# Computational notebook: a three-helix minibinder against ThiJ

The target was the bacterial thiamine biosynthesis protein ThiJ, possibly one domain of it. The binder was a minibinder of 63 residues.

Target sequence: MILFLLPAGDYDPTEAAVPWAALHDAGFEVRFATPGGKVALADPRLTDLGFSWLSPWLMTRRAELAAYRRLTGDPSFLAPSSYAEVDPTGITGLFVPGGHAPGMRTMLEDSTAQQLFARAILQGLPVGAVCHGVLLAARAEDPATGRSVLHGRRTTALTSLLELTGWNLTRFWLGRYYRTYRTTVQQEVTAALADPRHFLAGPPLPVRDTAARPGRGFTVRDGNYVSARWPGDCHRLAADYLALVRSHAAAGRADRSARDRPDAGVRSLGRAEGSGSRGTEDVVEVRGE

Starting binder: MSEKEEKDFSILFRIVQRYVKAKNPKELKKVAKEIKKKKKNNNFSPDIKKFLKRFLKEAEEKI

The two are predicted to dock like this:
């Protein structure tokens, strides 16, 4: 099953619901883990309360809000596990939505959530993270090195420009509500990388994607790991993560078929699936996406 | 939303981005000048005008 890690609340509804809908509608089992195993709701500013005269631009858009309302009726969403109750051997993929309201800290600071992320990404499972969710990745340690699991990887996340613009749009009446930490996501994530140039910020003027136009989004893929910046990347992120999940499932079937041949033990080498590529048919499937 | 509202927000968003990007008093002076120009040349709502006035005051204080 694919596991979503959620904080106690205050995550971004688009960043959770759009990837969930893509996986659910494709027939994949999705489960949720939260602090204390309690149902976790998205940031109510984005779903219900709004931003006064800024609401038309800052609230969750109609289609993505509808996806969120659909998510909140899902039986698995309504019966989450705690992080500690998760059996990591049952996980076939991991996804971490973001959000910049204070409730996000209940996940981002949780050592068990960090360890679940580290285990999944180091096992080569499909792993996705977006926005502040990438801080969980940055804080997840590889036990062999004592460094972040992102150290040798390329990634994106909520950029400092997007983070500070959003805060500046709201700070005169919301104060620091949308400054989860004093250091920006981009600053902390970049500090965890072997090379600061491996943080890929994307186009400086963001364009929001849609279900019909996922190509407007910006994502970064590094092997089994895909990342994005903000809600406006989430249709593309959902498509790219779903492709990783499908590719991983197909590789698992191929490995089982090869192992079931009479000489499977002798052929333990040379069958590398690699980070996203397969023979000439994979070249054709480079996916004019 | 109306075409005017989309345009007004786009102007507001760009101003806030430039404010965030400004690294020194010289760049803040350019932002202050842009705010004054846009307030004069656009028929902004009272909410947007009040918002921009606060940014202008902050930019001028940091110069």
């Amino acid at each position: 099953m694919i596991l979503f890690l959620l904080p106690a609340g205050d995550y971004d509804p688009t960043e959770a619901a759009v990837p969930w809908a893509a996986l659910h509608d494709a027939g994949f089992e999705v489960r949720f883990a939260t602090p204390g195993g309690k149902v976790a709701l998205a940031d109510p500013r984005l779903t219900d309360l709004g931003f006064s005269w800024l609401s038309p631009w800052l609230m969750t858009r109609r289609a993505e809000l509808a996806a969120y309302r659909r998510l909140t009726g899902d039986p698995s969403f309504l019966a989450p596990s705690s992080y500690a109750e998760v059996d990591p051997t049952g996980i076939t993929g991991l996804f971490v939505p973001g959000g910049h309201a204070p409730g996000m800290r209940t996940m981002l600071e949780d050592s068990t959530a960090q360890q679940l992320f580290a285990r999944a990404i180091l096992q080569g499972l499909p792993v996705g993270a977006v926005c502040h969710g990438v801080l969980l990745a940055a804080r997840a340690e590889d036990p062999a090195t004592g460094r972040s699991v992102l150290h040798g990887r390329r990634t994106t996340a909520l950029t400092s420009l997007l983070e500070l613009t959003g805060w500046n749009l709201t700070r005169f009446w919301l104060g620091r509500y949308y400054r989860t930490y004093r250091t920006t996501v981009q600053q902390e994530v970049t500090a965890a990388l072997a090379d600061p140039r491996h943080f890929l910020a994307g186009p400086p003027l963001p364009v929001r994607d849609t279900a019909a136009r996922p190509g407007r989004g910006f994502t970064v893929r590094d092997g089994n790991y895909v990342s994005a910046r903000w809600p406006g990347d989430c249709h593309r992120l959902a498509a790219d993560y779903l492709a990783l999940v499908r590719s991983h499932a197909a590789a698992g079937r191929a490995d089982r078929s090869a192992r079931d041949r009479p000489d499977a033990g002798v052929r333990s080498l040379g069958r590398a699936e690699g980070s996203g590529s397969r023979g000439t048919e994979d070249v054709v499937e480079v996916r004019g996406e | 939303m109306s075409e005017k509202e989309e345009k007004d927000f786009s102007i507001l968003f760009r101003i806030v981005q430039r404010y965030v990007k400004a690294k020194n008093p010289k760049e803040l002076k350019k932002v202050a000048k842009e705010i004054k120009k846009k307030k004069k040349n656009n028929n902004f709502s009272p909410d947007i005008k009040k918002f921009l006035k606060r940014f202008l005051k902050e930019a001028e204080e940091k110069i």

Everything below, from the structures to the gains, losses and ties, is a computational estimate; nothing was measured.

In the starting model, binder helices 1 and 3 lay against a largely greasy surface. The N-terminal M1 rested on target P56 and W57. Along helix 1, F9 covered target L54 and W57, L12 sat on W53 and L169, F13 and V16 faced T165 and L169, and Q17, V20 and K21 reached L161. On helix 3, D47 and I48 met target W53, F51 touched W53, L169 and F172, and R54 and F55 leaned on F172. E58 paired its negative charge with the positive charge of target R171. This design was the first incumbent. Each variant was compared with the incumbent of its moment, and replaced it only if it came out ahead.

## F9L + D47T + F55H

Three binder positions changed. F9 had covered target L54 and W57, D47 had touched W53, and F55 had sat against N168 and F172. The variant was inferior by the score, and by a wide margin; the incumbent stayed. L9 kept W57 and met W53 but lost L54, T47 still touched W53, and H55 kept only F172. Leucine lacks the flat aromatic ring of phenylalanine, which may have cost something beside W57, though the three changes cannot be separated.

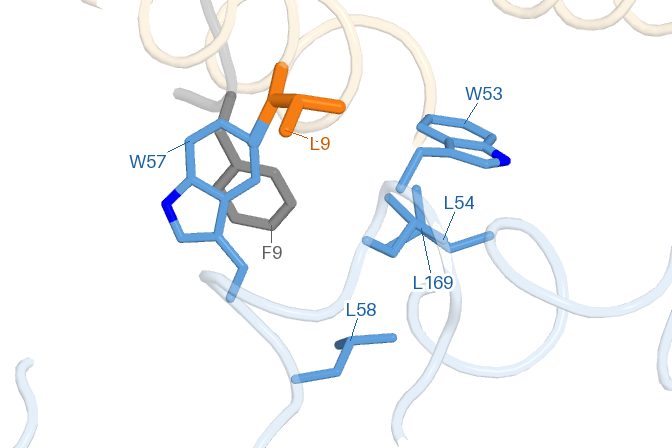
Close-up of F9L, with target residues W53, L54, W57, L58 and L169. Here and below, any dashes link polar atoms that lie close in one sampled model; the text follows the consensus of the predictions, so the two can differ.

## M1L + F55R

M1 had rested on target P56 and W57, and F55 on N168 and F172. Predicted binding was reduced, so the incumbent was kept. L1 held the same two neighbors. R55 hydrogen-bonded to N168, including its backbone, but sat close to target R171. Two positive charges repel, which probably offset the new hydrogen bonds.

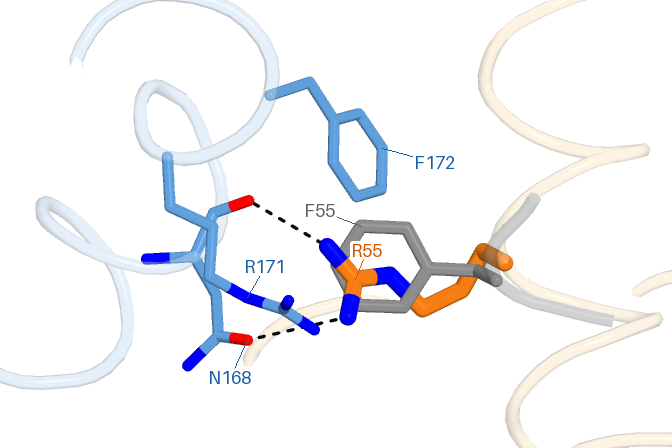
Close-up of F55R, with target residues N168, R171 and F172.

## F9M + R54Y

Here F9, on target L54 and W57, became methionine, and R54, on F172, became tyrosine. The variant was expected to be a weaker binder, and the incumbent stood. M9 kept both old contacts and added W53, while Y54 still touched F172. Elsewhere, V16 lost target L169. The contacts alone do not account for the result; losing the aromatic ring at position 9 may have contributed.

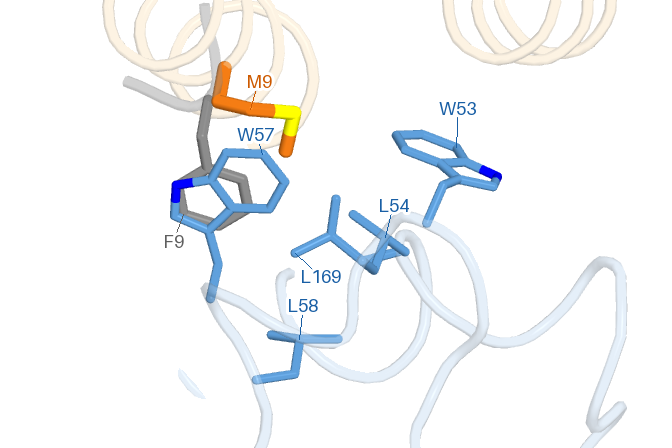
Close-up of F9M, with target residues W53, L54, W57, L58 and L169.

## E6D + L12E

E6 had only grazed target W57, whereas L12 was nestled against W53 and L169. By the score this variant was far inferior, and the incumbent remained. The model gave no trustworthy placement for either new side chain, so no contacts can be compared. A likely reason is that E12 would bring a negative charge to a spot lined by nonpolar side chains.

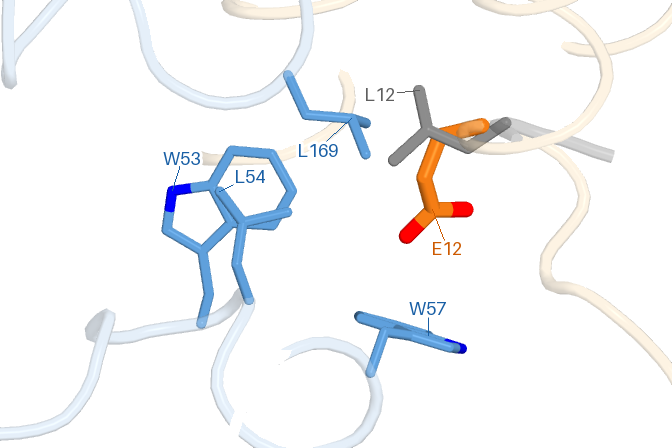
Close-up of L12E, with target residues W53, L54, W57 and L169.

## F9Y + L12W + K21N

These changes touched three helix 1 positions: F9 on target L54 and W57, L12 on W53 and L169, and K21 on L161. Predicted binding was sharply reduced; the incumbent was retained. No reliable interface was modelled. Tryptophan is much larger than leucine and may not have fitted at position 12, but the trial does not isolate it.

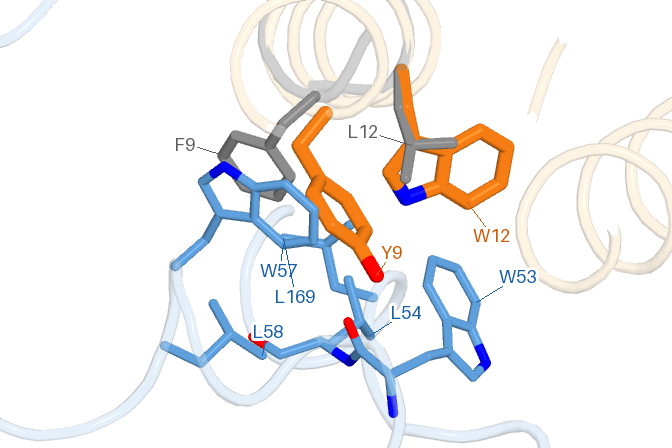
Close-up of L12W and F9Y, the variant laid onto the earlier design's pose, with target residues W53, L54, W57, L58 and L169.

## M1V + F9Y + L12W

The F9Y and L12W pair returned, now with M1V in place of K21N. M1 had touched target P56 and W57; F9 and L12 had their usual neighbors. Again the variant was expected to be a much weaker binder, leaving the incumbent in place. Again the predicted pose was too uncertain to read. The shared pair is a plausible source of both failures, with no way to say which member mattered more.

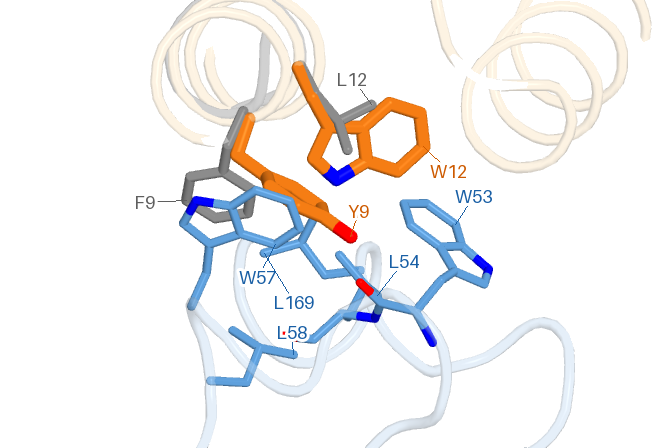
Close-up of F9Y and L12W, the variant laid onto the earlier design's pose, with target residues W53, L54, W57, L58 and L169.

## Q17M + F55L

Q17 had lain on target L161 and T165, and F55 on N168 and F172. This variant was superior by the score and became the incumbent, carrying M17 and L55 forward. M17 kept both contacts and added target L205, while L55 only skimmed R171 and F172. V20 also gained N168. Methionine's nonpolar chain probably suited the leucines better than glutamine's polar end, although the share due to F55L is unknown.

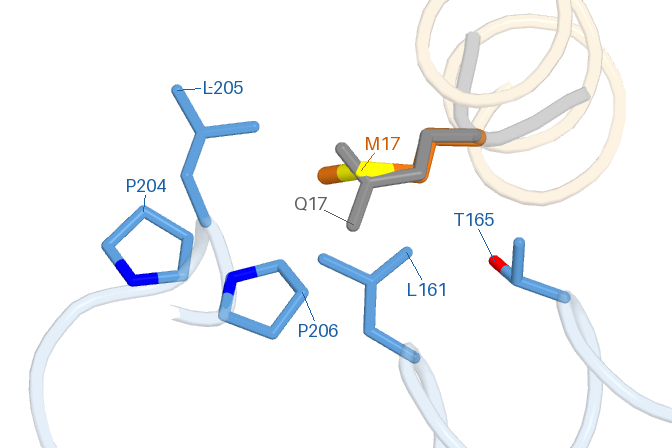
Close-up of Q17M, with target residues L161, T165, P204, L205 and P206.

## K21L + F51H + R54K

In the new incumbent, K21 touched target L161, F51 spanned W53, L169 and F172, and R54 rested on F172. Predicted binding was improved, and L21, H51 and K54 joined the incumbent. H51 kept all three of its neighbors and added a hydrogen bond to the backbone of target N168. L21 and K54 held their old contacts, and L55 now settled on F172. The added hydrogen bond and the greasier match to L161 are both reasonable explanations; neither was tested alone.

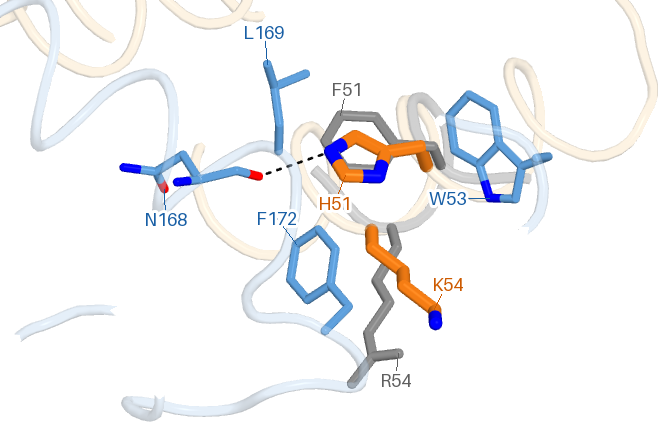
Close-up of F51H and R54K, with target residues W53, N168, L169 and F172.

## L12R + F13V + V16I

L12 had bridged target W53 and L169, F13 had met T165 and L169, and V16 had touched T165, N168 and L169. The variant fell far behind by the score, and the incumbent stayed. R12 lost L169 and V13 lost T165, while I16 kept everything. H51 also let go of W53. A charged residue at 12 and a smaller one at 13 probably both weakened the nonpolar packing, in unknown proportion.

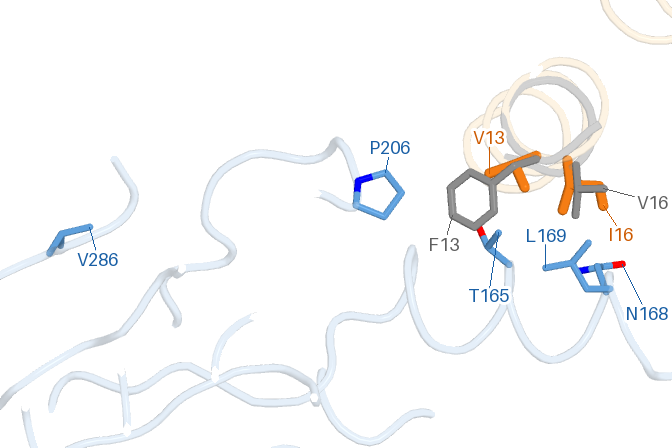
Close-up of V16I and F13V, with target residues T165, N168, L169, P206 and V286.

## M17K + L55I

M17 had covered target L161, T165 and L205, and L55 had rested on F172. Predicted binding was much reduced; the incumbent held. K17 kept only L161, while I55 still touched F172. Lysine's charge is a poor match for leucine neighbors, a likely but not isolated cause.

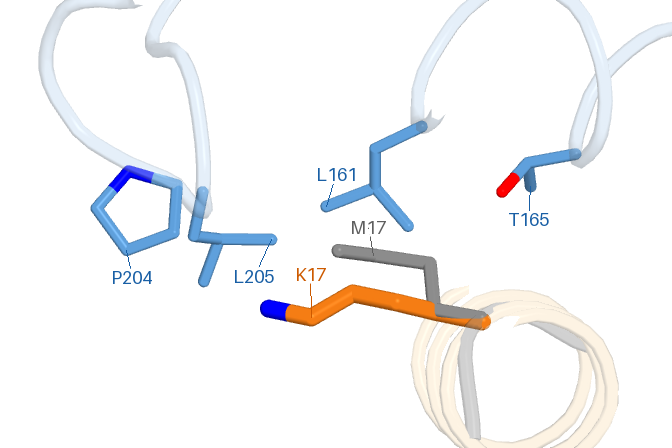
Close-up of M17K, with target residues L161, T165, P204 and L205.

## D47I + K54W

D47 had touched target W53, and K54 had lain on F172. This variant was expected to be a far weaker binder, and the incumbent was unchanged. I47 kept W53, and W54 reached both R171 and F172, yet L55 and E58 lost their packing on F172. The bulk of tryptophan may have displaced those neighbors.

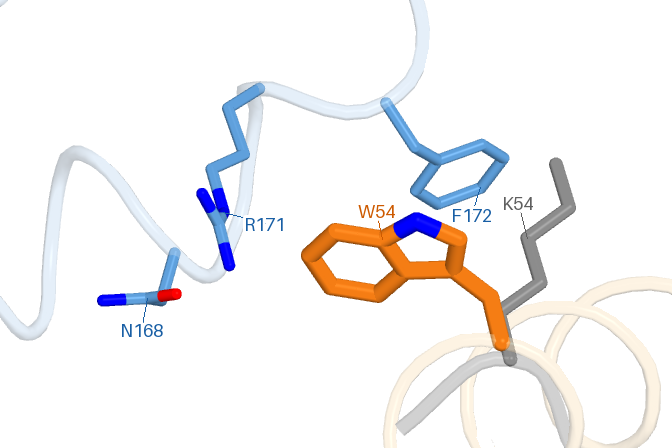
Close-up of K54W, with target residues N168, R171 and F172.

## E6D + L28Y

E6 had just brushed target W57, and L28, on helix 2, had no steady contact with the target. Predicted binding was essentially unchanged, so the incumbent was kept. D6 formed a hydrogen bond to W57, and Y28 still made no lasting contact. Both positions seem to lie at or beyond the edge of the interface, which would fit the small effect.

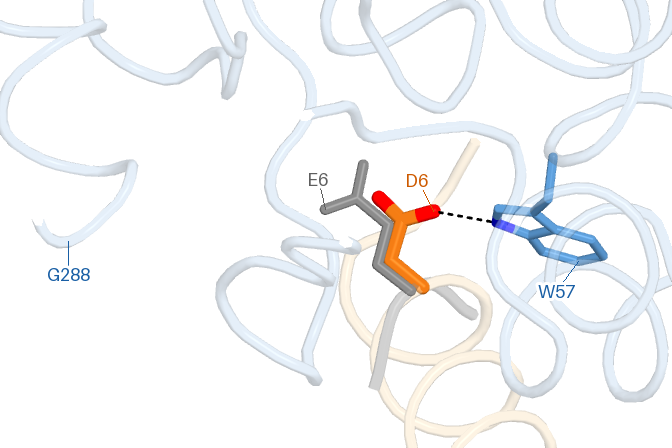
Close-up of E6D, with target residues W57 and G288.

## V20L + I48L + K54L

V20 had sat on target L161 and L164, I48 on W53, and K54 on F172. The variant was inferior by a large margin, and the incumbent remained. All three leucines kept their contacts, and L20 even added T165. However, F13 and V16 lost L169, and E58 lost F172. Slight shifts in packing may be to blame, but the contacts do not show which change caused them.

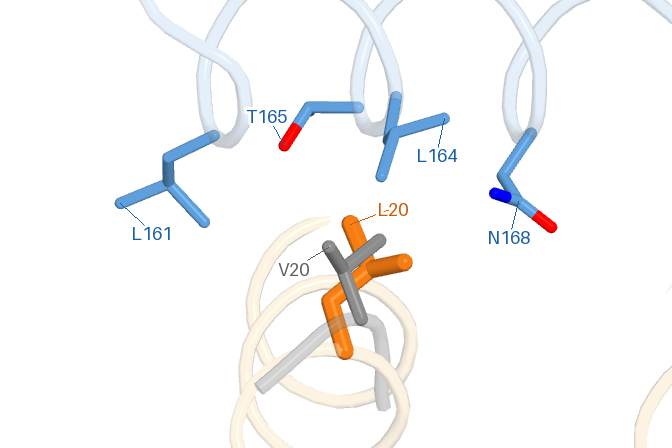
Close-up of V20L, with target residues L161, L164, T165 and N168.

## E6D + R14K + V16G

E6 had grazed target W57, R14 had grazed L205, and V16 had packed against T165, N168 and L169. Predicted binding dropped steeply; the incumbent stood. K14 gained a firmer contact with L205, but G16 scarcely reached T165. H51 also lost its hydrogen bond to N168. Glycine has no side chain to fill the space valine occupied, the likeliest reason here.

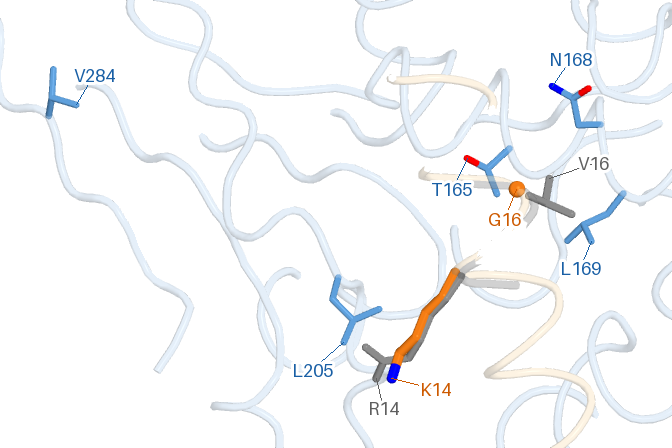
Close-up of V16G and R14K, with target residues T165, N168, L169, L205 and V284.

## F9L + K54V + L55Q

F9 had covered target L54 and W57, while K54 and L55 had both lain on F172. The variant was far inferior by the score, and the incumbent was retained. L9 touched W53, P56 and W57 but not L54; V54 kept F172, and Q55 merely skimmed N168 and R171. Losing the ring at 9 and nonpolar packing at 55 may both have hurt.

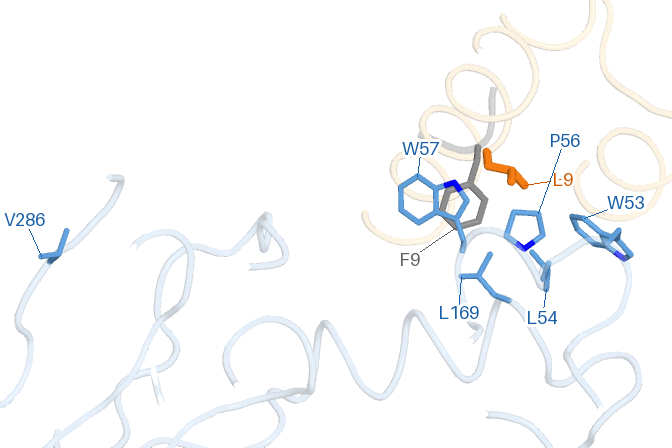
Close-up of F9L, with target residues W53, L54, P56, W57, L169 and V286.

## E6T + V16K

E6 had brushed target W57, and V16 had packed on T165, N168 and L169. This variant was expected to be a much weaker binder, so the incumbent stayed. Neither new residue had a dependable modelled position. A charged lysine facing L169 is the probable problem, though E6T was not tested apart from it.

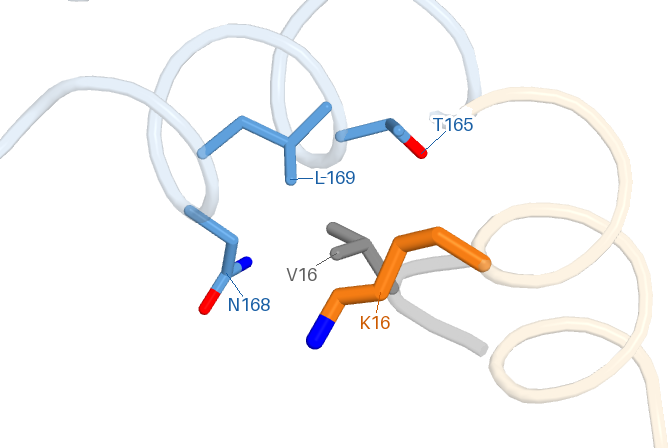
Close-up of V16K, with target residues T165, N168 and L169.

## L21I + D47E + H51F

L21 had touched target L161, D47 had touched W53, and H51 had packed on W53, L169 and F172 while hydrogen-bonding to the backbone of N168. Predicted binding was reduced, and the incumbent was kept. All three new residues preserved the packing, but F51 lost the hydrogen bond, which its side chain cannot make. V20 also lost L161, and L55 and E58 lost F172. The missing hydrogen bond is a plausible part of the cost.

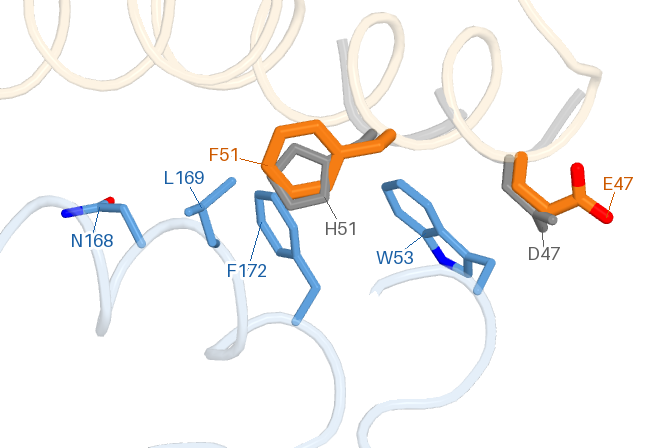
Close-up of H51F and D47E, with target residues W53, N168, L169 and F172.

## The best design

The overall best was the incumbent carrying Q17M, K21L, F51H, R54K and F55L. It was predicted to bind better than the starting design, with a confidently modelled interface.

Final binder: MSEKEEKDFSILFRIVMRYVLAKNPKELKKVAKEIKKKKKNNNFSPDIKKHLKKLLKEAEEKI

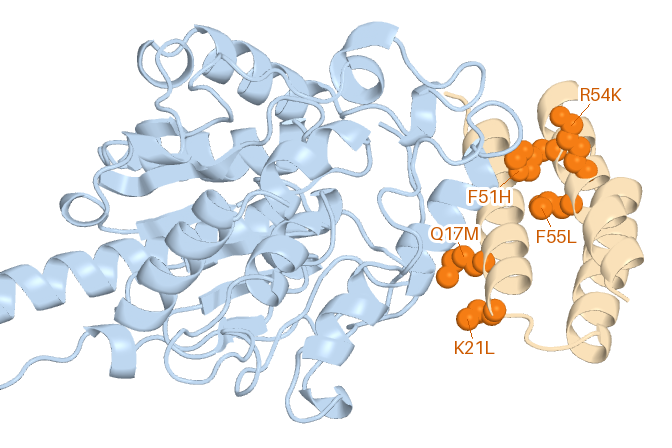
The whole final complex, target pale blue and binder pale orange, with the side chains that differ from the start as orange spheres.

## What this target wants from a binder

The predictions favor a mostly nonpolar helix 1. Position 9 did best as phenylalanine, over target L54 and W57; leucine, methionine and tyrosine all appeared in losing variants. Position 12 favored leucine between W53 and L169, and variants with glutamate, arginine or tryptophan there fell far behind. Position 16 favored valine: glycine and lysine accompanied large losses, as did isoleucine, though it kept its contacts. At 17, methionine beside L161, T165 and L205 looked better than glutamine or lysine. Leucine at 21 suited L161.

On helix 3, histidine at 51 combined packing with a hydrogen bond to N168. Lysine at 54 and leucine at 55 accompanied gains near F172, while E58 kept its opposite charge facing R171. Arginine at 55 is best avoided, being too near that same R171, and tryptophan at 54 came with lost neighboring contacts.

Most changes were made together, so these preferences are leads rather than settled rules. One pattern recurred: keeping or adding a contact did not ensure a better prediction when neighboring residues lost theirs.